The binder covers a run of loops on a BspA family leucine-rich repeat surface protein from Mycoplasma capricolum, a surface mixing hydrophobic side chains with polar groups. Every structure and every verdict on binding here is computed, not measured.

Target sequence: MTIVQKNTKKVPKHLPLKINSLDETFKGLKSEKIENLEKWDTKNIKFLTKTFVDTDNFNQSINSWDVSNVIDMTKAFAGAKKFNIKFKFLRYIKG

Starting binder, a helical miniprotein of 91 residues: EKEELKEFLKVFKRQEKVFLKVVGSSGGDDSPESERIVINLILSSLGKYIEKLGAKSLREAIKYLSKRKGEKPGYKEFIKELIKIIKEKLQ

Each design is made from the running best, initially the starting binder, and its swaps are carried forward only if predicted binding improves.

## Design 1

If we make K21E+V38L+S44Q+E88D, do we lose affinity?

Result: Yes, predicted affinity falls sharply. On helix 1, Glu21 gives up Lys21's salt bridge to the target's Asp72. On helix 2, Gln44 loses serine's hydrogen bond to the target's Asn63 backbone. Asp88 lets go of target Leu90 and the binder shifts, which together seem to outweigh Leu38 reaching target Met73.

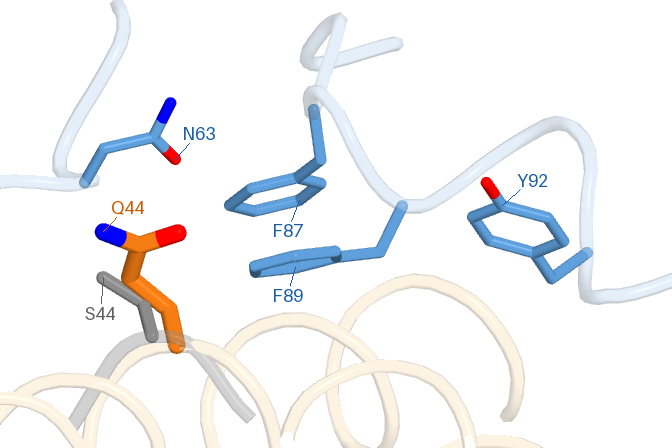
S44Q beside target Asn63, Phe87, Phe89 and Tyr92, with the old side chain gray, the new one orange and target residues blue. Dashes in these pictures mark polar contacts in a single prediction; a bond that most other predictions lack is treated as absent in the text.

## Design 2

Should Q15R+I37W+K48T+I85M bind worse than the running best?

Result: Yes, it is predicted to bind far worse, and cannot be placed reliably on the target. The binder's Ile37 originally nestles against target Phe77, Phe83 and Phe87, where tryptophan may be too bulky. Gln15 and Lys48 also supplied hydrogen bonds to the target's backbone, so the cause is uncertain.

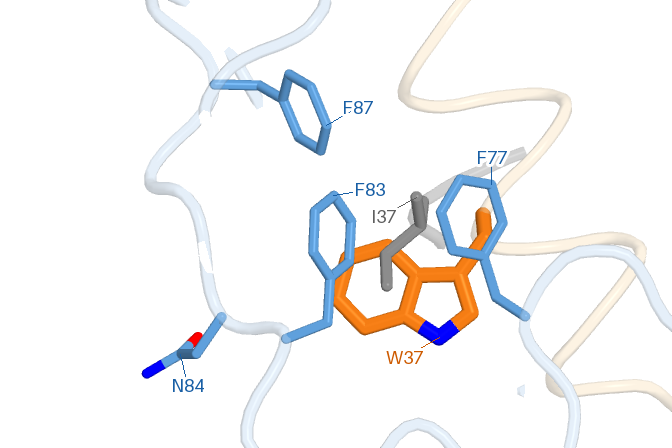
I37W near target Phe77, Phe83 and Phe87.

## Design 3

What is the net effect on binding of E33K+I42L?

Result: A predicted net gain, making this the running best. On helix 2, Glu33 had no lasting contact, whereas Lys33 hydrogen-bonds to the backbone of target Ala80, Lys81 and Phe83. Backbone carbonyls suit lysine's amino group, which probably explains the gain, although Leu42 comes with it. That leucine only grazes target Met73, and the binder's Gln15 loses its hydrogen bonds.

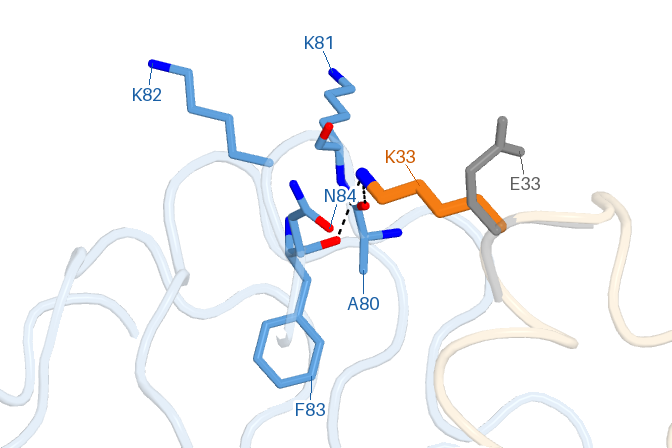
E33K beside target Ala80, Lys81 and Phe83.

## Design 4

If R14T+K33M+L41G+S44L went into the binder, would the complex be more or less stable?

Result: Much less stable in the prediction, with no dependable placement. The swaps remove the hydrogen-bonding groups of the binder's Arg14, Lys33 and Ser44. Gly41 also deletes the leucine resting on target Ile62 and Phe77, and may weaken helix 2.

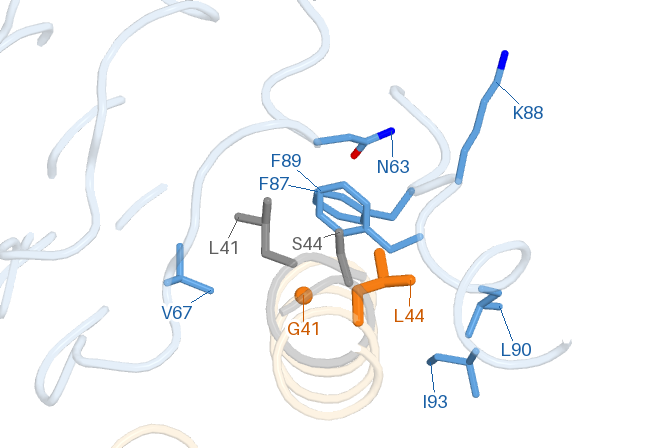
S44L and L41G near target Asn63, Val67, Phe87 and Phe89.

## Design 5

Is R14H+I37T+N40T+L43Q deleterious to binding?

Result: Yes, it is predicted to be strongly deleterious. His14 still hydrogen-bonds to the target's backbone but loses arginine's hold on target Asn69 and Ile71. Thr37 and Gln43 put polar groups against target phenylalanines, probably a poor match, while Thr40 keeps contact with target Phe87.

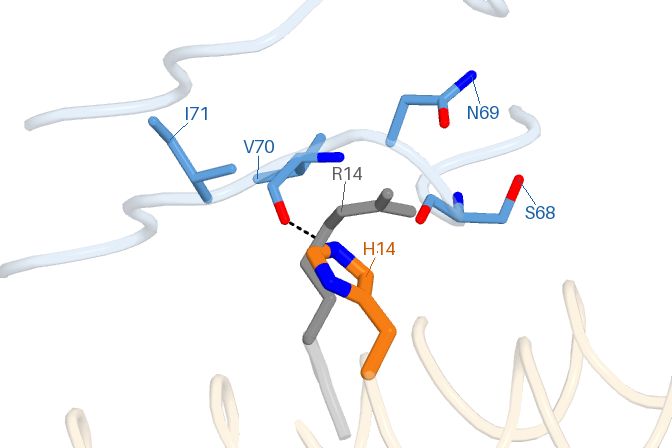
R14H beside target Ser68, Asn69, Val70 and Ile71.

## Design 6

True or false: Q15K+L41F+G47D+E51L binds less tightly than the running best.

Result: True, and by a wide predicted margin. Lys15 and Asp47 gain hydrogen bonds to the target's backbone, and Phe41 reaches target Trp65, Val67 and Met73. However, Phe41 leaves target Phe77, Lys33 leaves target Phe83, and Leu51 hardly reaches target Ile93. The larger ring may unseat its neighbours.

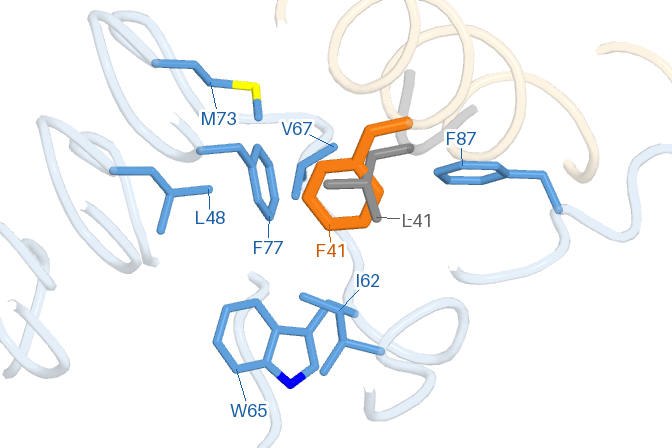
L41F among target Ile62, Trp65, Val67, Met73 and Phe77.

## Design 7

Do we lose affinity with R14L+L41G?

Result: Yes, predicted affinity drops steeply, and the binder finds no convincing position. Leu14 cannot make arginine's hydrogen bonds to target Ser68 and Asn69, and Gly41 has no side chain to cover target Ile62 and Phe77. Either loss could be responsible.

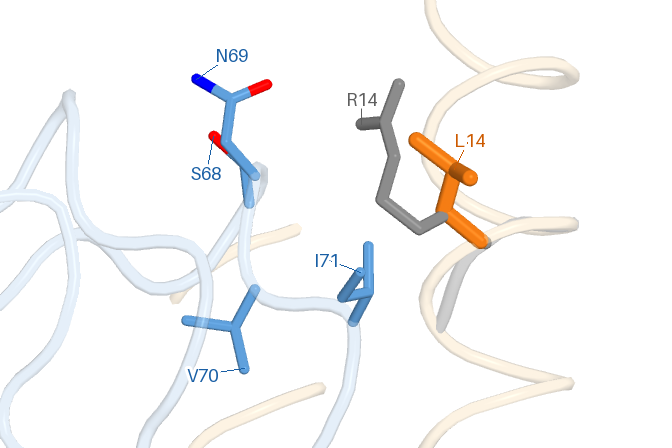
R14L, laid onto the earlier design's pose, near target Ser68, Asn69 and Ile71.

## Design 8

Would we expect L41F+S45W+Y49R+E51D to bind worse than the running best?

Result: Yes, far worse in the model. Phe41 again leaves target Phe77. Trp45 loses serine's hydrogen bond to the target's Val67 backbone, perhaps because this spot needs something small. Arg49 abandons tyrosine's contact with target Ser68, and Asp51 no longer reaches target Ile93.

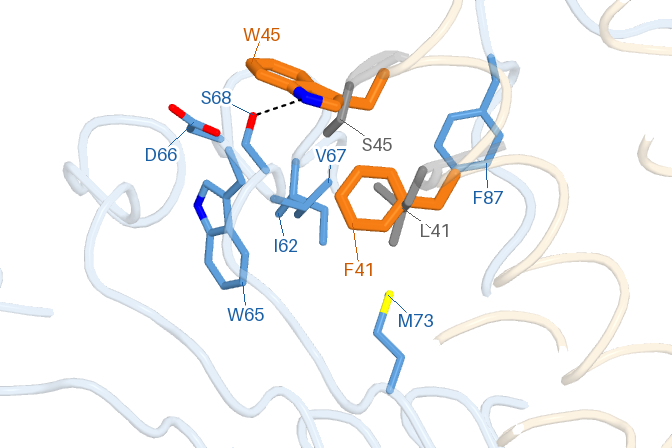
L41F and S45W near target Ile62, Asp66, Val67 and Met73.

## Design 9

What does R14D+V22L do to binding overall?

Result: It gives a predicted net loss. Short, acidic Asp14 keeps none of arginine's contacts with target Ser68, Asn69 and Ile71, and cannot donate to a backbone carbonyl. Leu22 merely brushes target Met73, where valine sat firmly. Both changes plausibly loosen helix 1.

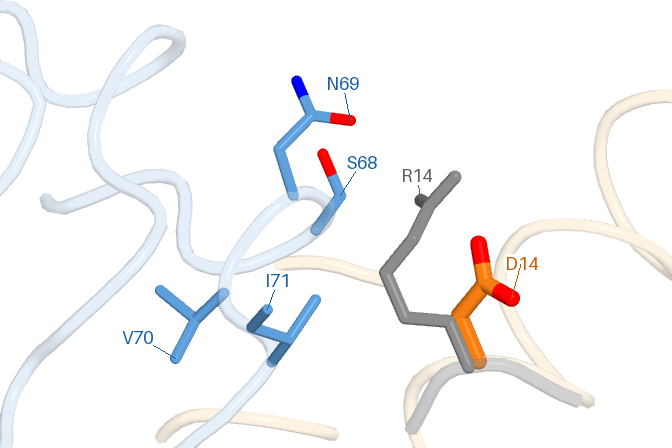
R14D beside target Ser68, Asn69 and Ile71.

## Design 10

Would V22I+D30E+S44I+G54D make the complex more or less stable?

Result: More stable, as computed, so this becomes the running best. Ile44 trades serine's hydrogen bond for close contact with target Asn63 and Phe87. In a binder loop, the longer Glu30 reaches the target's Lys75 backbone, and either change may help. Ile22 stays on target Met73, and Asp54 makes no lasting contact.

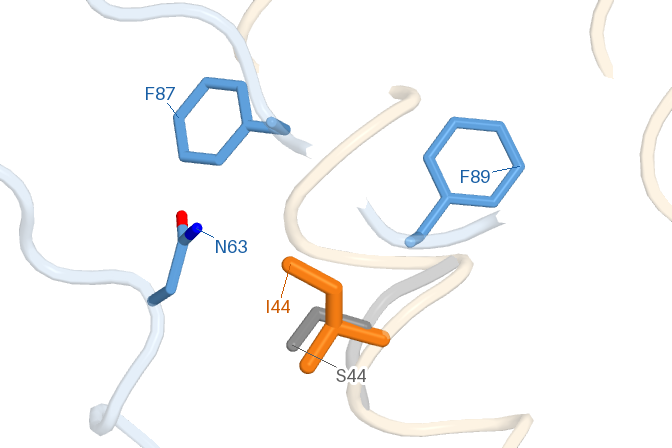
S44I beside target Asn63, Phe87 and Phe89.

## Design 11

Is I39M+S45T+K48R+L65V deleterious?

Result: No, it is predicted to be advantageous and becomes the running best. Lys48 was only skimming the target, whereas Arg48 hydrogen-bonds to the backbone of target Asn63 and Trp65. Its broad guanidinium group is the likeliest source of the gain. Thr45 preserves serine's bond to target Val67, while Met39 and Val65 have no regular target contact.

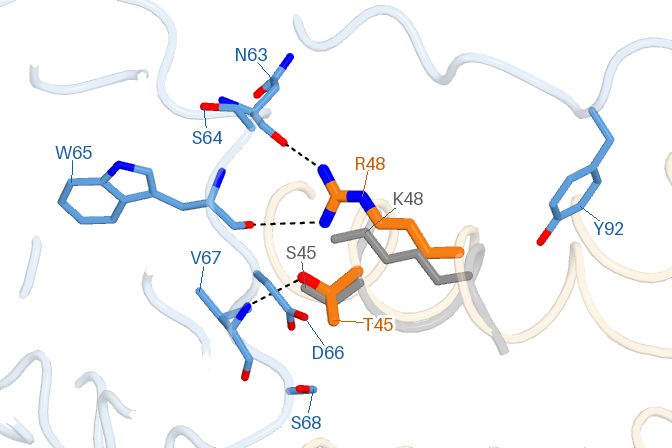
S45T and K48R near target Asn63, Trp65, Val67 and Ser68.

## Design 12

True or false: G24S+K84E binds less tightly than the running best.

Result: False; predicted binding is roughly equal. On helix 4, Glu84 removes a positive charge near the target's Arg91 but forms no lasting salt bridge. Ser24, like the glycine before it, does not engage the target.

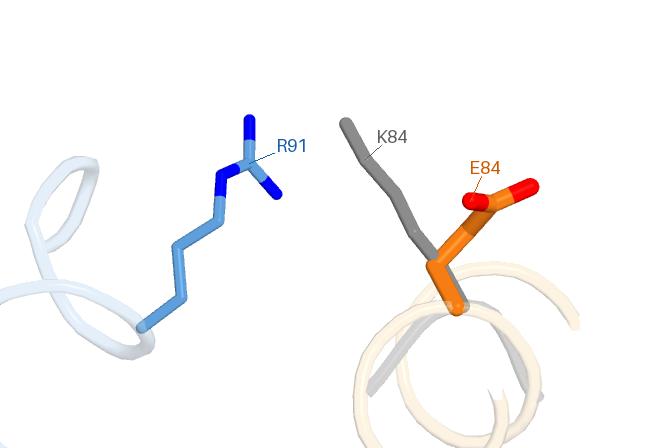
K84E near target Arg91.

## Design 13

If we make K21S+E30D+N40D+L41F, does affinity suffer?

Result: Yes, predicted affinity falls. Ser21 loses the salt bridge to target Asp72, and Asp30 the hydrogen bond to target Lys75. Asp40 sets a charge against target Phe87, which Phe41 no longer touches. Each could contribute.

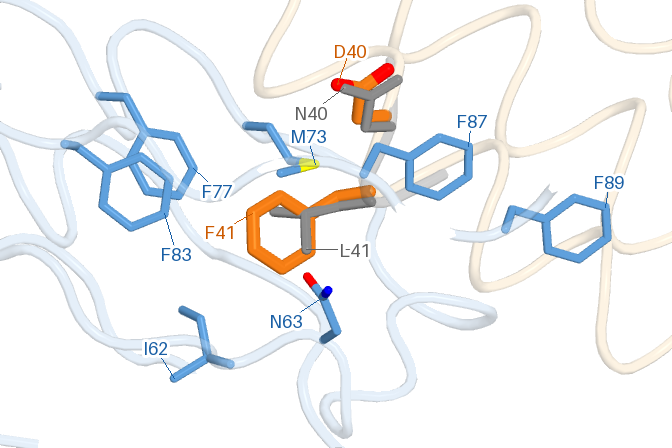
L41F and N40D near target Ile62, Phe77 and Phe87.

## Design 14

Should V11A+D29E+L41I+L43I bind worse than the running best?

Result: Yes, it is predicted to be worse. The smaller Ala11 nearly loses target Ser68. Ile41 keeps target Phe77 but exchanges Ile62 and Phe87 for Val67 and Met73, suggesting that shape matters as well as hydrophobicity. New contacts from Glu29 to target Lys75 and from Ile43 to target Phe89 do not compensate.

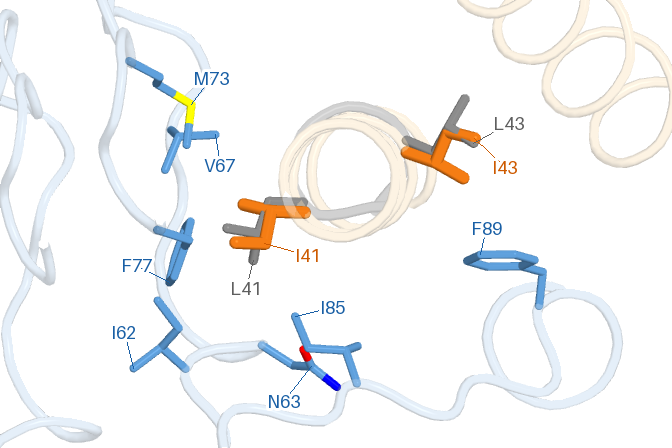
L41I and L43I near target Ile62, Met73, Phe77 and Phe89.

## Design 15

What is the net effect of R14L+N40F+I44H+K89I?

Result: A net loss in predicted binding. Leu14 still lies against target Asn69 and Ile71, but without hydrogen bonds. Phe40 and His44 both lose target Phe87, although His44 bonds to the target's Asn63 backbone. Ile89 makes no lasting contact. The binder still docks with Leu14, hinting that Gly41 was the greater problem in design 7.

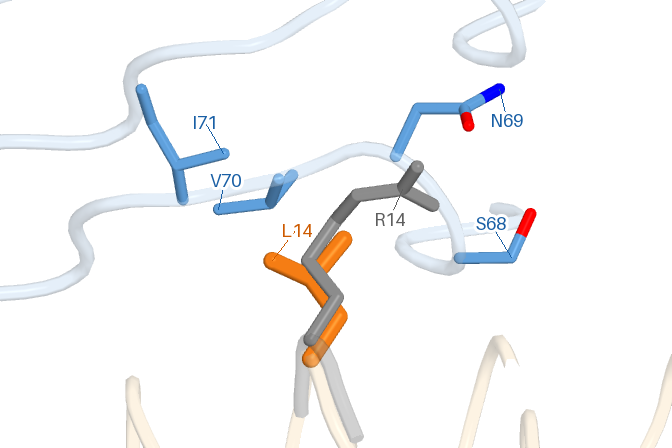
R14L beside target Ser68, Asn69 and Ile71.

## Design 16

With I44L+E51R+E88H+Q91E, is the complex more or less stable?

Result: About equally stable in the prediction. Leu44 keeps isoleucine's contacts with target Asn63, Phe87 and Phe89. Arg51 gains target Tyr92 and Ile93, His88 trades a salt bridge with target Arg91 for contacts around Lys94, and Glu91 just grazes that lysine. These additions at the edge bring no net benefit.

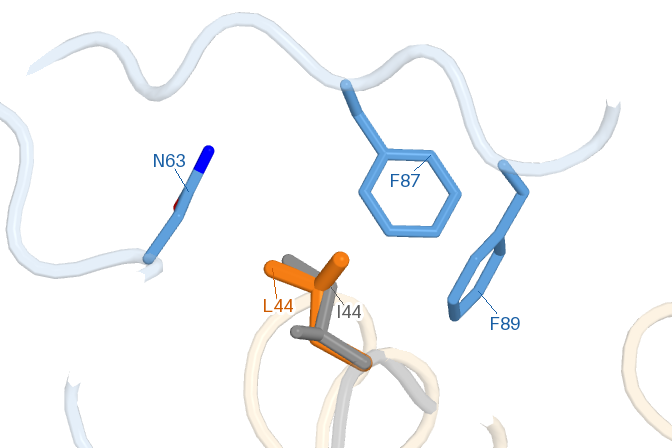
I44L beside target Asn63, Phe87 and Phe89.

## Design 17

Is I22V+L42I+L46H+I50Y harmful to binding?

Result: Yes, it is predicted to be very harmful, and no trustworthy complex emerges. Val22 and Ile42 both sat against target Met73 in the starting binder, so suspicion falls on His46 and Tyr50. These replace hydrophobic residues with no regular target contact and may disturb the binder's own fold.

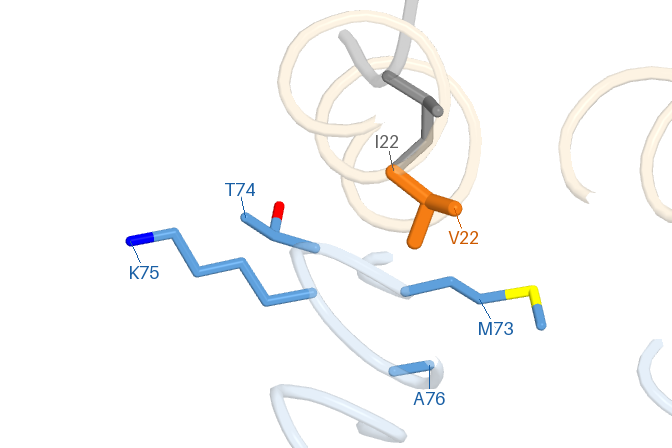
I22V, laid onto the earlier design's pose, near target Met73 and Lys75.

## Design 18

True or false: D29P+K84E binds less tightly than the running best.

Result: False; modelled binding is about the same. The binder's loop residue Asp29 only brushed target Lys75 and Ala78, so proline forfeits little. Glu84 again finds no partner.

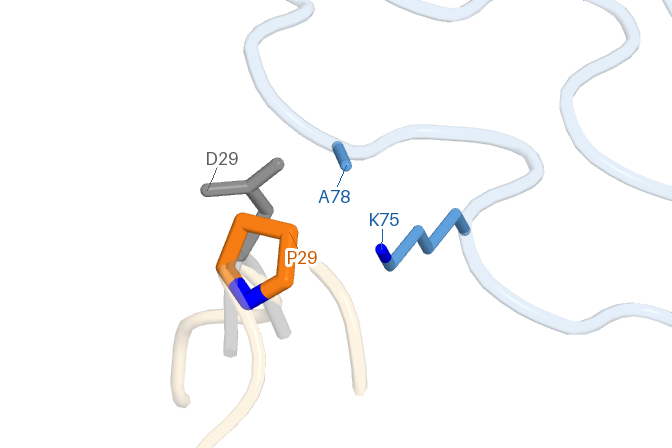
D29P near target Lys75 and Ala78.

## Design 19

If we make Y49H+K76E, do we lose affinity?

Result: No, predicted affinity is kept. His49 lies less closely against target Ser68 than tyrosine does but retains the hydrogen bond, which may be what counts. Binder position 76 has no lasting target contact with either charge.

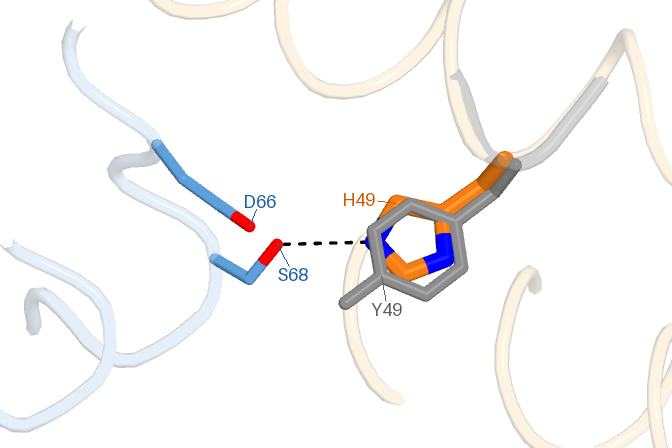
Y49H beside target Asp66 and Ser68.

## What the target wants

The overall best is design 11, which accumulates E33K+I42L, V22I+D30E+S44I+G54D and I39M+S45T+K48R+L65V. It is predicted to bind far better than the starting binder, with a confidently modelled interface.

Final sequence: EKEELKEFLKVFKRQEKVFLKIVGSSGGDESPKSERIVMNLLLITLGRYIEKLDAKSLREAIKYVSKRKGEKPGYKEFIKELIKIIKEKLQ

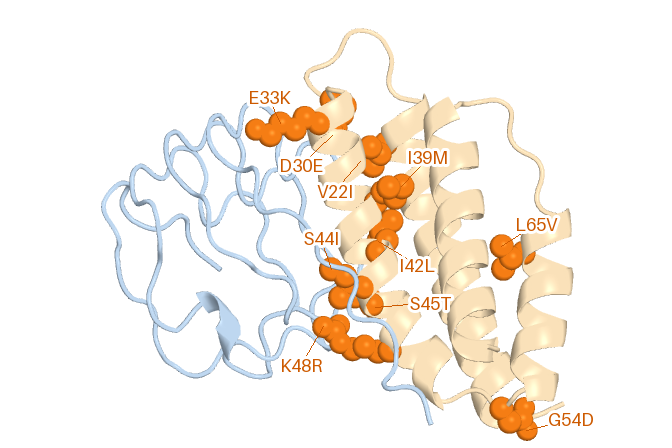
The final complex, with the target pale blue, the binder pale orange and side chains that differ from the start as orange spheres.

Because the swaps come in groups, individual preferences are inferences. The predictions favor aliphatic side chains on helix 2 against the target's Ile62, Met73, Phe77, Phe83 and Phe87: binder Ile37, Val38, Leu41, and isoleucine or leucine at 44. On helix 1, the binder's Val18 and Ile22 help cover target Met73.

Around this patch, they favor hydrogen bonds to the target's exposed backbone, from binder Arg14, Glu30, Lys33, Arg48 and a small hydroxyl residue at 45. They also favor keeping binder Lys21 opposite target Asp72, and tyrosine or histidine at 49 beside target Ser68.

The predictions argue against replacing the binder's Arg14 or Leu41, since every design that does so fares worse. They also discourage tryptophan at binder positions 37 or 45 and disturbing its Leu46 and Ile50. Changing charges at binder positions 76 and 84 brings no predicted gain.